Client: A tryptophan sits amid the helices of this site, on a DUF2059 domain-containing protein from Pseudomonas.

The target is: MRLSRSTGLRRVNTMAGLCLGLLGAVQGLALASDDKPTPVSPSSVPSSALTYVQDRHLGESLGWLGYQVASRTVTFTILVETVGRTKAQEIVQNELQYLQPHYQQAWDRNLAAAYAASFSEEELNALDVGDPPPEVAGKLRAKQREVGRDMKGRSSELLKVYVSTALDNALKKAKP

The starting minibinder is: SVDELYEKFKEEIKEISLNEKFAKQFARSALSPDPDVPLVILGDYLEGEDLEKTKKLMEEIREEYKKLLEQ

Backbone model:
């Protein structure tokens, strides 16, 4: 069962023109996302899902995702112009690392809620043990993208606040 | 181990500009049972070559880990 899927994309693909589309499509417009509040209180997150997320460290991605987002902002460009690229990268990543524990618990609970939307408690227990039945392992492979889409809907505001707070702090440290 | 994979992919990880701590988090994400989940989230913020480079790097780390396990 090789992952021979293929990554045939070594080539440069892209047309830089889509960068403009990205900015527009961020919906900077954006405000108008359907407000489907999913007010998930911590106590309503299923314990099997949270255990799976925590035991497998699945939420650790918050940190490196945060930097990938932060480094593509106008604020980061300003930092690079102010202190140079190496220093801007250092300051911003240090701030994201400092702040990460403050956001990690909410991130993990949102991720657990995303898994719970696709998997039963019993399936999540089997995944956490680490040797799930083939049907559950196959389901995980098939559902990862759906879980990721659910997670981004649950966590886009949290990721935005994490990143913007880190960038604001970095600006203060970059200016004498 | 994650440290060995970090050392092996250090130059490629510099192309996505992660420092050592975040590079190790990235490598752990690549080795997780669910590596596509963070990549779907990233796809809202990155596009084109940047996104594909990150995906490719994660896949290369997974392939190298498999080779290490066969030793």
């Amino acid at each position: 069962m090789r992952l021979s899927r293929s990554t045939g994309l070594r080539r440069v693909n892209t047309m830089a023109g889509l960068c403009l589309g990205l900015l527009g499509a961020v919906q900077g417009l954006a405000l108008a996302s359907d407000d489907k509040p999913t007010p998930v209180s911590p106590s309503s997150v299923p314990s099997s899902a949270l255990t799976y997320v925590q035991d497998r460290h699945l939420g650790e991605s918050l940190g490196w995702l945060g930097y990938q987002v932060a480094s593509r902002t106008v604020t980061f460009t300003i930092l690079v112009e102010t202190v140079g690229r190496t220093k801007a990268q250092e300051i911003v990543q240090n701030e994201l690392q400092y702040l990460q524990p403050h956001y990690q618990q909410a991130w993990d609970r949102n991720l657990a809620a995303a898994y719970a939307a696709s998997f039963s408690e019993e399936e999540l227990n089997a995944l956490d043990v680490g040797d799930p039945p083939p049907e559950v392992a196959g389901k995980l492979r098939a559902k990862q993208r759906e879980v990721g889409r659910d997670m981004k809907g649950r966590s886009s505001e949290l990721l935005k606040v994490y990143v913007s707070t880190a960038l604001d702090n970095a600006l203060k440290k970059a200016k004498p | 181990s994650v440290d060995e994979l970090y050392e092996k992919f250090k130059e490629e990880i510099k192309e996505i500009s992660l420092n050592e701590k975040f590079a190790k988090q990235f490598a752990r994400s690549a080795l997780s049972p669910d590596p596509d989940v963070p990549l779907v989230i990233l796809g809202d913020y990155l596009e084109g070559e940047d996104l594909e480079k990150t995906k490719k790097l994660m896949e290369e780390i997974r392939e190298e880990y498999k080779k290490l396990l066969e030793q």

How do they meet?

Consultant: That tryptophan is the target's Trp64, and binder residues including Leu18, Phe22, Phe26 and Pro38 gather around it. Every structure and outcome here is a model's prediction, with no experiment behind it. Each mutant carries swaps in the binder and is compared with the reference, the best design so far.

Client: Should Asp36 to Glu be considered a gain-of-binding mutant?

Consultant: Yes, it is predicted to gain binding, and it becomes the reference. This helix 3 residue keeps its backbone hydrogen bond to target Gln144 and adds a salt bridge with target Arg145. The extra methylene probably brings the carboxylate within reach.

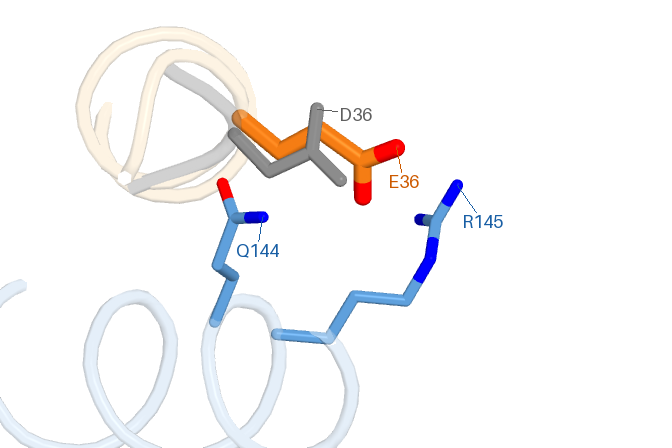
Asp36 to Glu beside target Gln144 and Arg145, with the old side chain gray, the new one orange and target residues blue. Each close-up shows one of several predicted models, with close polar atoms joined by dashes; the discussion ignores those that don't recur across predictions.

Client: Tell me whether Ser17 to Trp with Val40 to Asp affects binding.

Consultant: It seems to: predicted binding weakens sharply. Loop residue 17 trades a hydrogen bond to target Gln89 for packing against it and Tyr67. Residue 40 leaves target Arg145, Gly148 and Arg149 to pair with Lys152, and binder Glu36 loses its salt bridge. A charge may suit valine's snug spot poorly, but neither swap is tested alone.

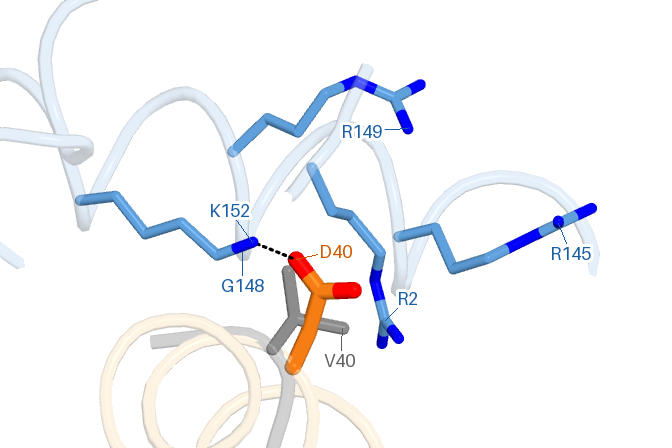
Val40 to Asp, with target Arg145, Gly148, Arg149 and Lys152.

Client: Where does Asp50 to Gln land relative to the reference?

Consultant: Below it, in the predictions. Asp50, in helix 4, forms a salt bridge with target Arg72, whereas neutral glutamine only grazes that arginine. The negative charge appears to matter.

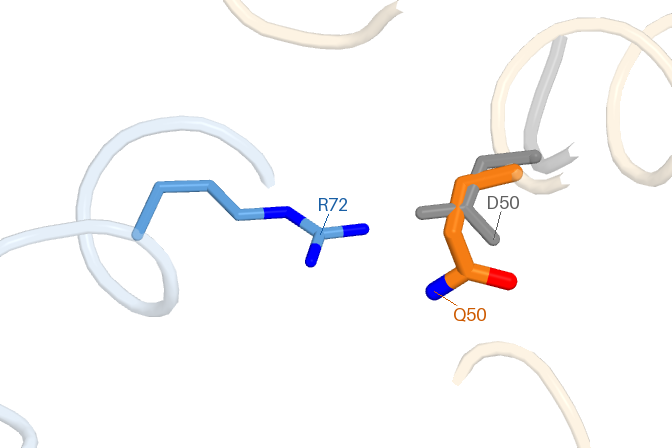
Asp50 to Gln beside target Arg72.

Client: Does Leu42 to Gly count as a gain in binding?

Consultant: No, it is expected to lose binding. Leu42 rests against target Leu65 and Gln68, while glycine hardly reaches Leu65. Removing the side chain probably leaves a gap and may also loosen helix 3.

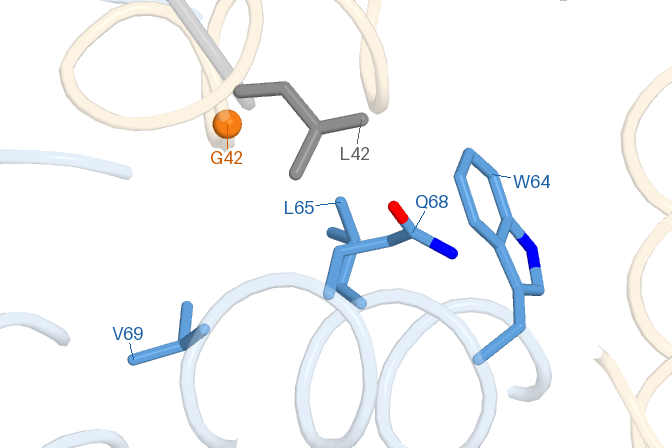
Leu42 to Gly, with target Trp64, Leu65, Gln68 and Val69.

Client: Does Ser17 to Gly with Thr54 to Ile affect binding?

Consultant: It seems to: modelled binding improves, and both swaps join the reference. Gly17 gives up the hydrogen bond to target Gln89 but keeps its backbone bond to Gln93. In helix 4, Thr54 has no lasting target contact, whereas Ile54 lies against target Trp64 and Gln68. That added nonpolar packing is a plausible cause, though the credit belongs to the pair.

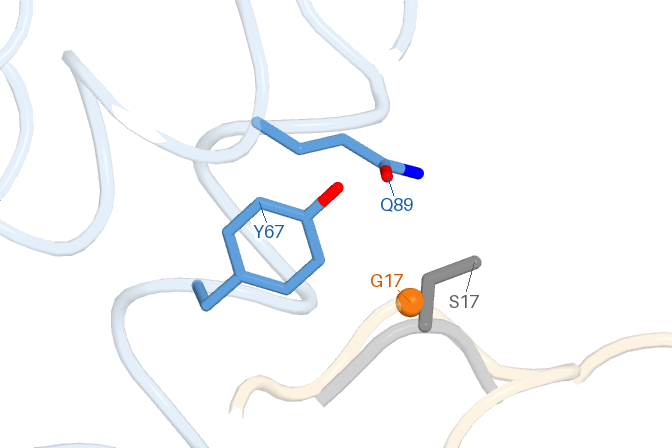
Ser17 to Gly near target Tyr67 and Gln89.

Client: Where does Lys21 to Phe with Gln25 to Thr land?

Consultant: On par in predicted binding, so the reference stays. In helix 2, phenylalanine leans on target Gln97 just as lysine does. Thr25 still touches target Glu60 but lacks glutamine's hydrogen bonds to Gln100 and the Trp64 backbone, with no evident net cost.

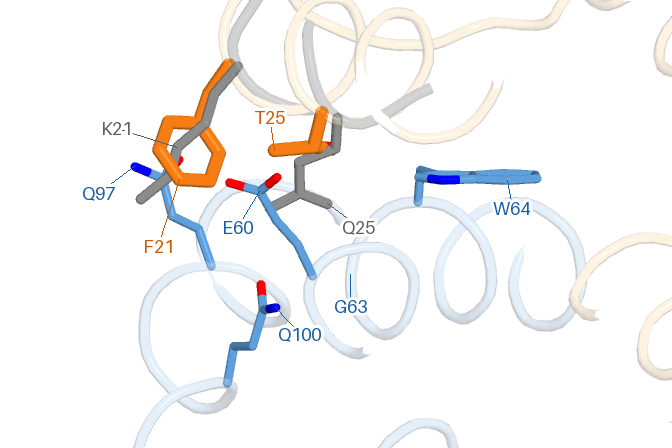
Lys21 to Phe and Gln25 to Thr, with target Glu60, Trp64, Gln97 and Gln100.

Client: Is Asp34 to Asn a gain-of-binding mutant?

Consultant: No, the computed effect is neutral. This loop residue keeps its hydrogen bond to target Tyr115, adds one to Tyr52 and loses its packing against Leu58 and Tyr115. Hydrogen bonding may matter more than charge here.

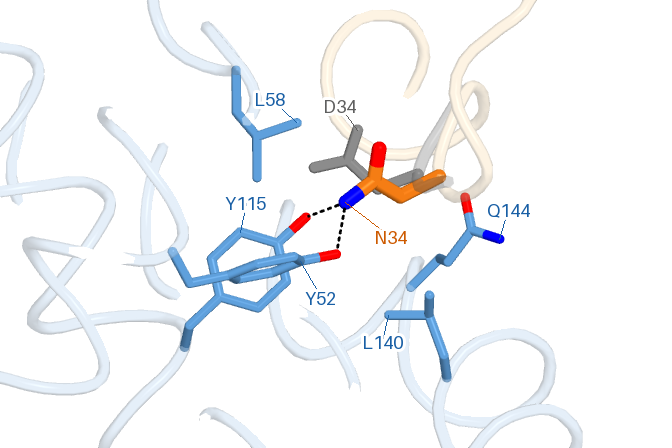
Asp34 to Asn among target Tyr52, Leu58, Tyr115 and Gln144.

Client: Tell me whether Lys21 to Phe with Gln25 to Ser changes binding.

Consultant: It doesn't appear to in the model. Phe21 again meets target Gln97, while Ser25 replaces glutamine's hydrogen bonds with one to the backbone of target Glu60. Position 25 seems to accept smaller polar residues, at least alongside Phe21.

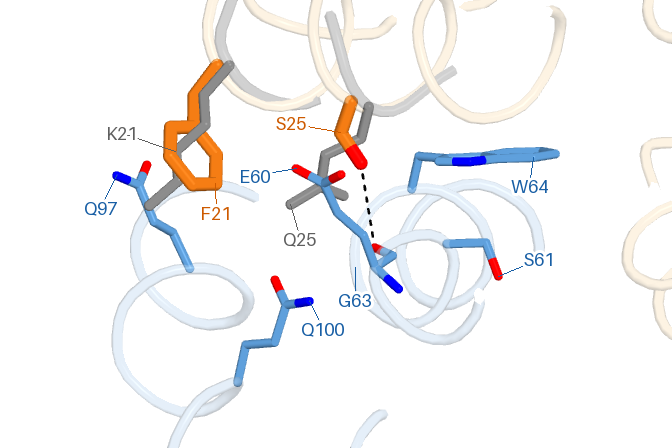
Lys21 to Phe and Gln25 to Ser, with target Glu60, Trp64, Gln97 and Gln100.

Client: How does Ser29 to Glu with Tyr45 to Leu compare with the reference?

Consultant: It is predicted to fall below it. Glu29 still touches target Trp64 but lacks serine's hydrogen bond to it. In the loop after helix 3, Tyr45 lies against target Val69 and Leu159, while leucine only brushes Val69 and Arg72. Either loss could be responsible.

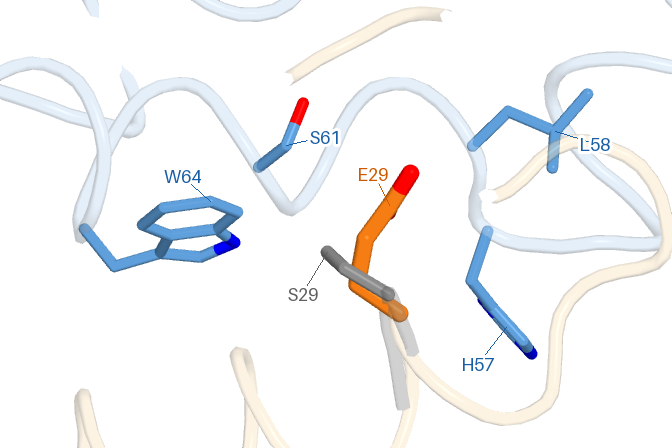
Ser29 to Glu, with target His57, Leu58, Ser61 and Trp64.

Client: Should Pro35 to Arg with Asp44 to Glu be considered a gain?

Consultant: No, expected binding is about the same. Loop residue 35 scarcely reaches target Gln144 in either form, and Glu44 preserves the salt bridge with target Lys152. Either acid seems to serve.

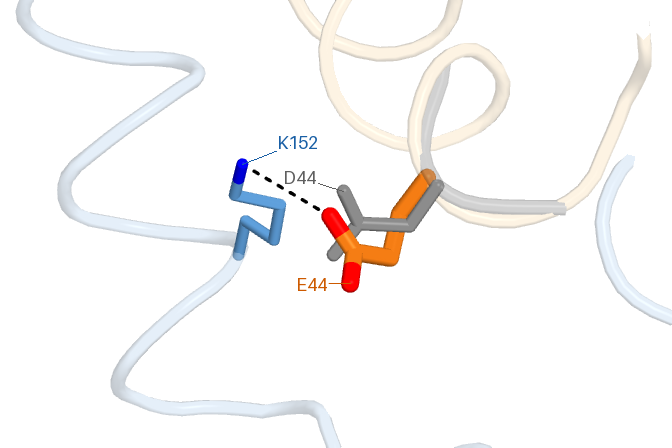
Asp44 to Glu beside target Lys152.

Client: Do Phe22 to Val and Phe26 to Asn together affect binding?

Consultant: They seem to: predicted binding weakens. Phe22 nestles among target Gly63, Trp64, Tyr67, Gln93, Leu96 and Gln97, and valine no longer reaches Gly63, Tyr67 or Leu96. Asn26 still meets target Trp64, but without a ring. Lost aromatic bulk in helix 2 is the likely cause, though each swap's share is unknown.

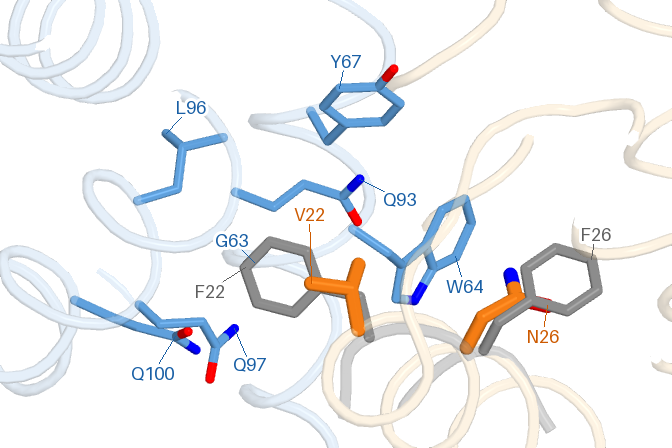
Phe22 to Val and Phe26 to Asn, with target Gly63, Trp64, Tyr67 and Leu96.

Client: Where does Gly17 to Trp with Leu46 to Thr land?

Consultant: Level with the reference, by prediction. Trp17 settles against target Trp64, Tyr67 and Gln68, but binder Leu18 loses its hold on the first two. Thr46 gives up packing against target Gln68 and hydrogen-bonds to Arg72. Gains and losses may cancel. Tolerance of Trp17 here also hints that Asp40 is the larger problem in the earlier pairing, although the backgrounds differ.

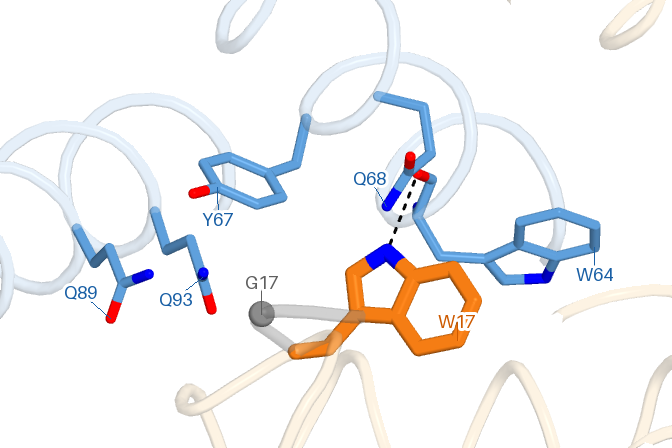
Gly17 to Trp, with target Trp64, Tyr67, Gln68 and Gln93.

Client: Is Phe22 to Gln with Leu46 to Gln a gain-of-binding mutant?

Consultant: No, it loses binding in the model. Of the target residues surrounding the phenylalanine, Gln22 retains only Gln93. Gln46 stays against target Arg72 and hydrogen-bonds to Gln68. Both mutants lacking Phe22 fare worse, which suggests the ring matters, though neither isolates it.

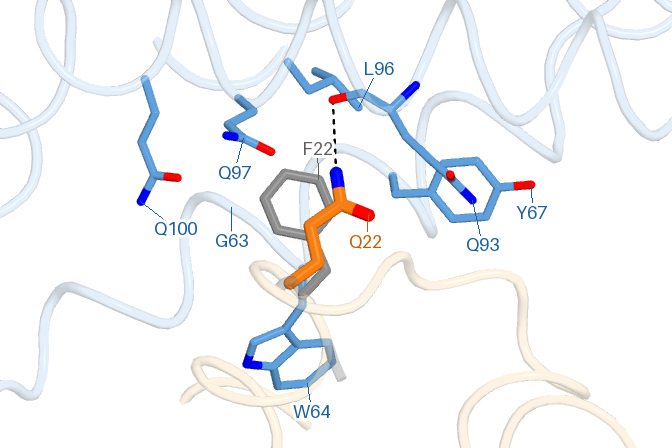
Phe22 to Gln, with target Trp64, Tyr67, Gln93 and Leu96.

Client: Tell me whether Pro35 to Ala affects binding.

Consultant: The predictions suggest not. Alanine, like proline, only skims target Gln144, and the loop apparently manages without proline's rigidity.

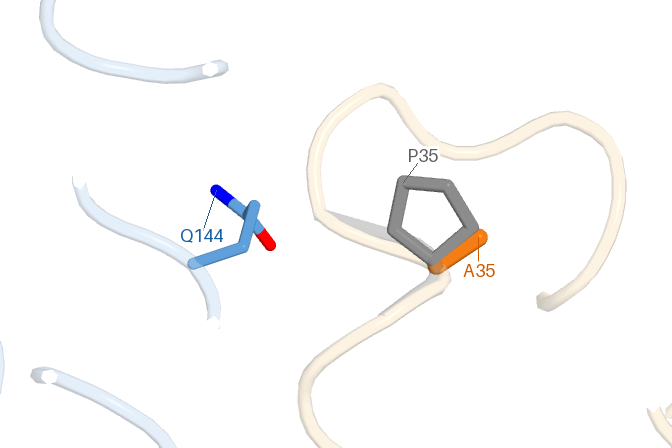
Pro35 to Ala near target Gln144.

Client: Where does Arg28 to Lys stand against the reference?

Consultant: On par, as computed. Lysine maintains the salt bridge from helix 2 to target Glu60, so either positive side chain seems adequate.

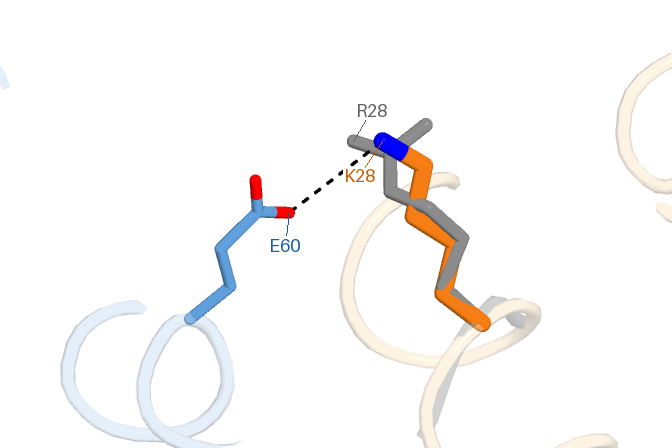
Arg28 to Lys beside target Glu60.

Client: Should Ala27 to Ile with Glu47 to Ser be considered a gain?

Consultant: Yes, it is predicted to gain binding, and both swaps enter the reference. Neither position 27 in helix 2 nor loop position 47 holds a persistent contact with the target, before or after, so the contacts don't explain this result.

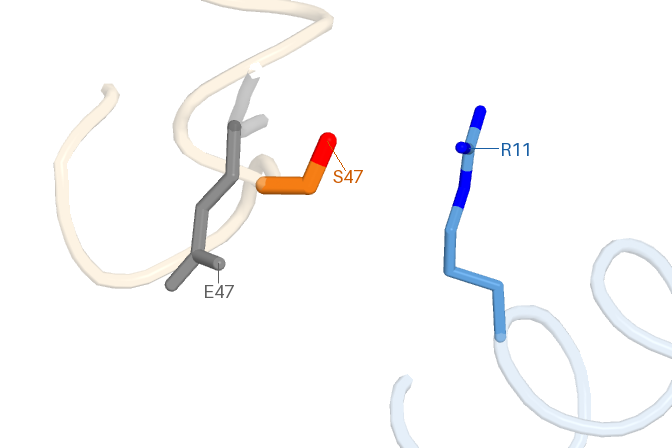
Glu47 to Ser, with target Arg11.

Client: Does Ile13 to Leu with Leu68 to Met affect binding?

Consultant: It doesn't appear to: modelled binding is about the same, and the reference stays. These binder positions, in helices 1 and 4, stay hydrophobic and make no sustained contact with the target in either form.

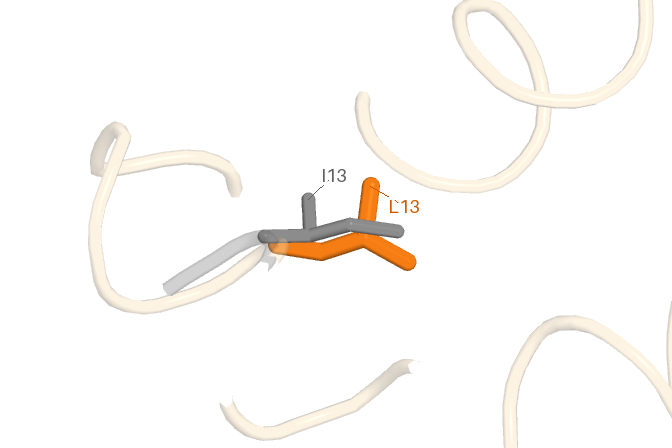
Ile13 to Leu, with no target residue close enough to be drawn.

Client: Which design comes out best overall?

Consultant: The one carrying Asp36 to Glu, Ser17 to Gly, Thr54 to Ile, Ala27 to Ile and Glu47 to Ser. Its predicted binding is far better than the starting design's, and its interface is modelled with confidence.

Its sequence is: SVDELYEKFKEEIKEIGLNEKFAKQFIRSALSPDPEVPLVILGDYLSGEDLEKIKKLMEEIREEYKKLLEQ

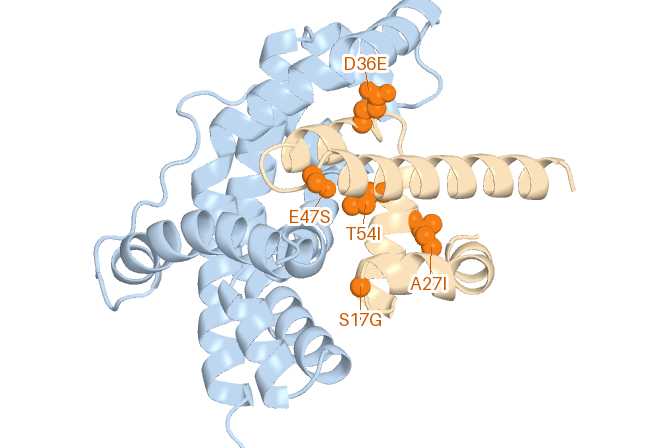
The whole final complex, with the target pale blue, the binder pale orange and side chains that differ from the start as orange spheres.

Client: What does this target want from a binder?

Consultant: The predictions favor nonpolar cover around target Trp64 and its neighbors, with aromatic rings at binder positions 22 and 26, leucine at 42 and isoleucine at 54. They also favor keeping the binder's Ser29 for its hydrogen bond, and Val40 and Tyr45 for packing. Of these, only Leu42 is tested alone.

Around that core they favor complementary charges: binder Glu36 for target Arg145, binder Asp50 for target Arg72, either acid at 44 for target Lys152, and arginine or lysine at 28 for target Glu60. Binder positions 21, 25, 34 and 35 tolerate the swaps tried. Gly17 is favored alongside Ile54, and Ile27 with Ser47 is favored for reasons the contacts leave open.

The changes to avoid, on these predictions, are stripping the side chain from binder position 42 and neutralizing 50, and probably also removing the helix 2 rings, putting an acid at 40, or pairing Glu29 with Leu45.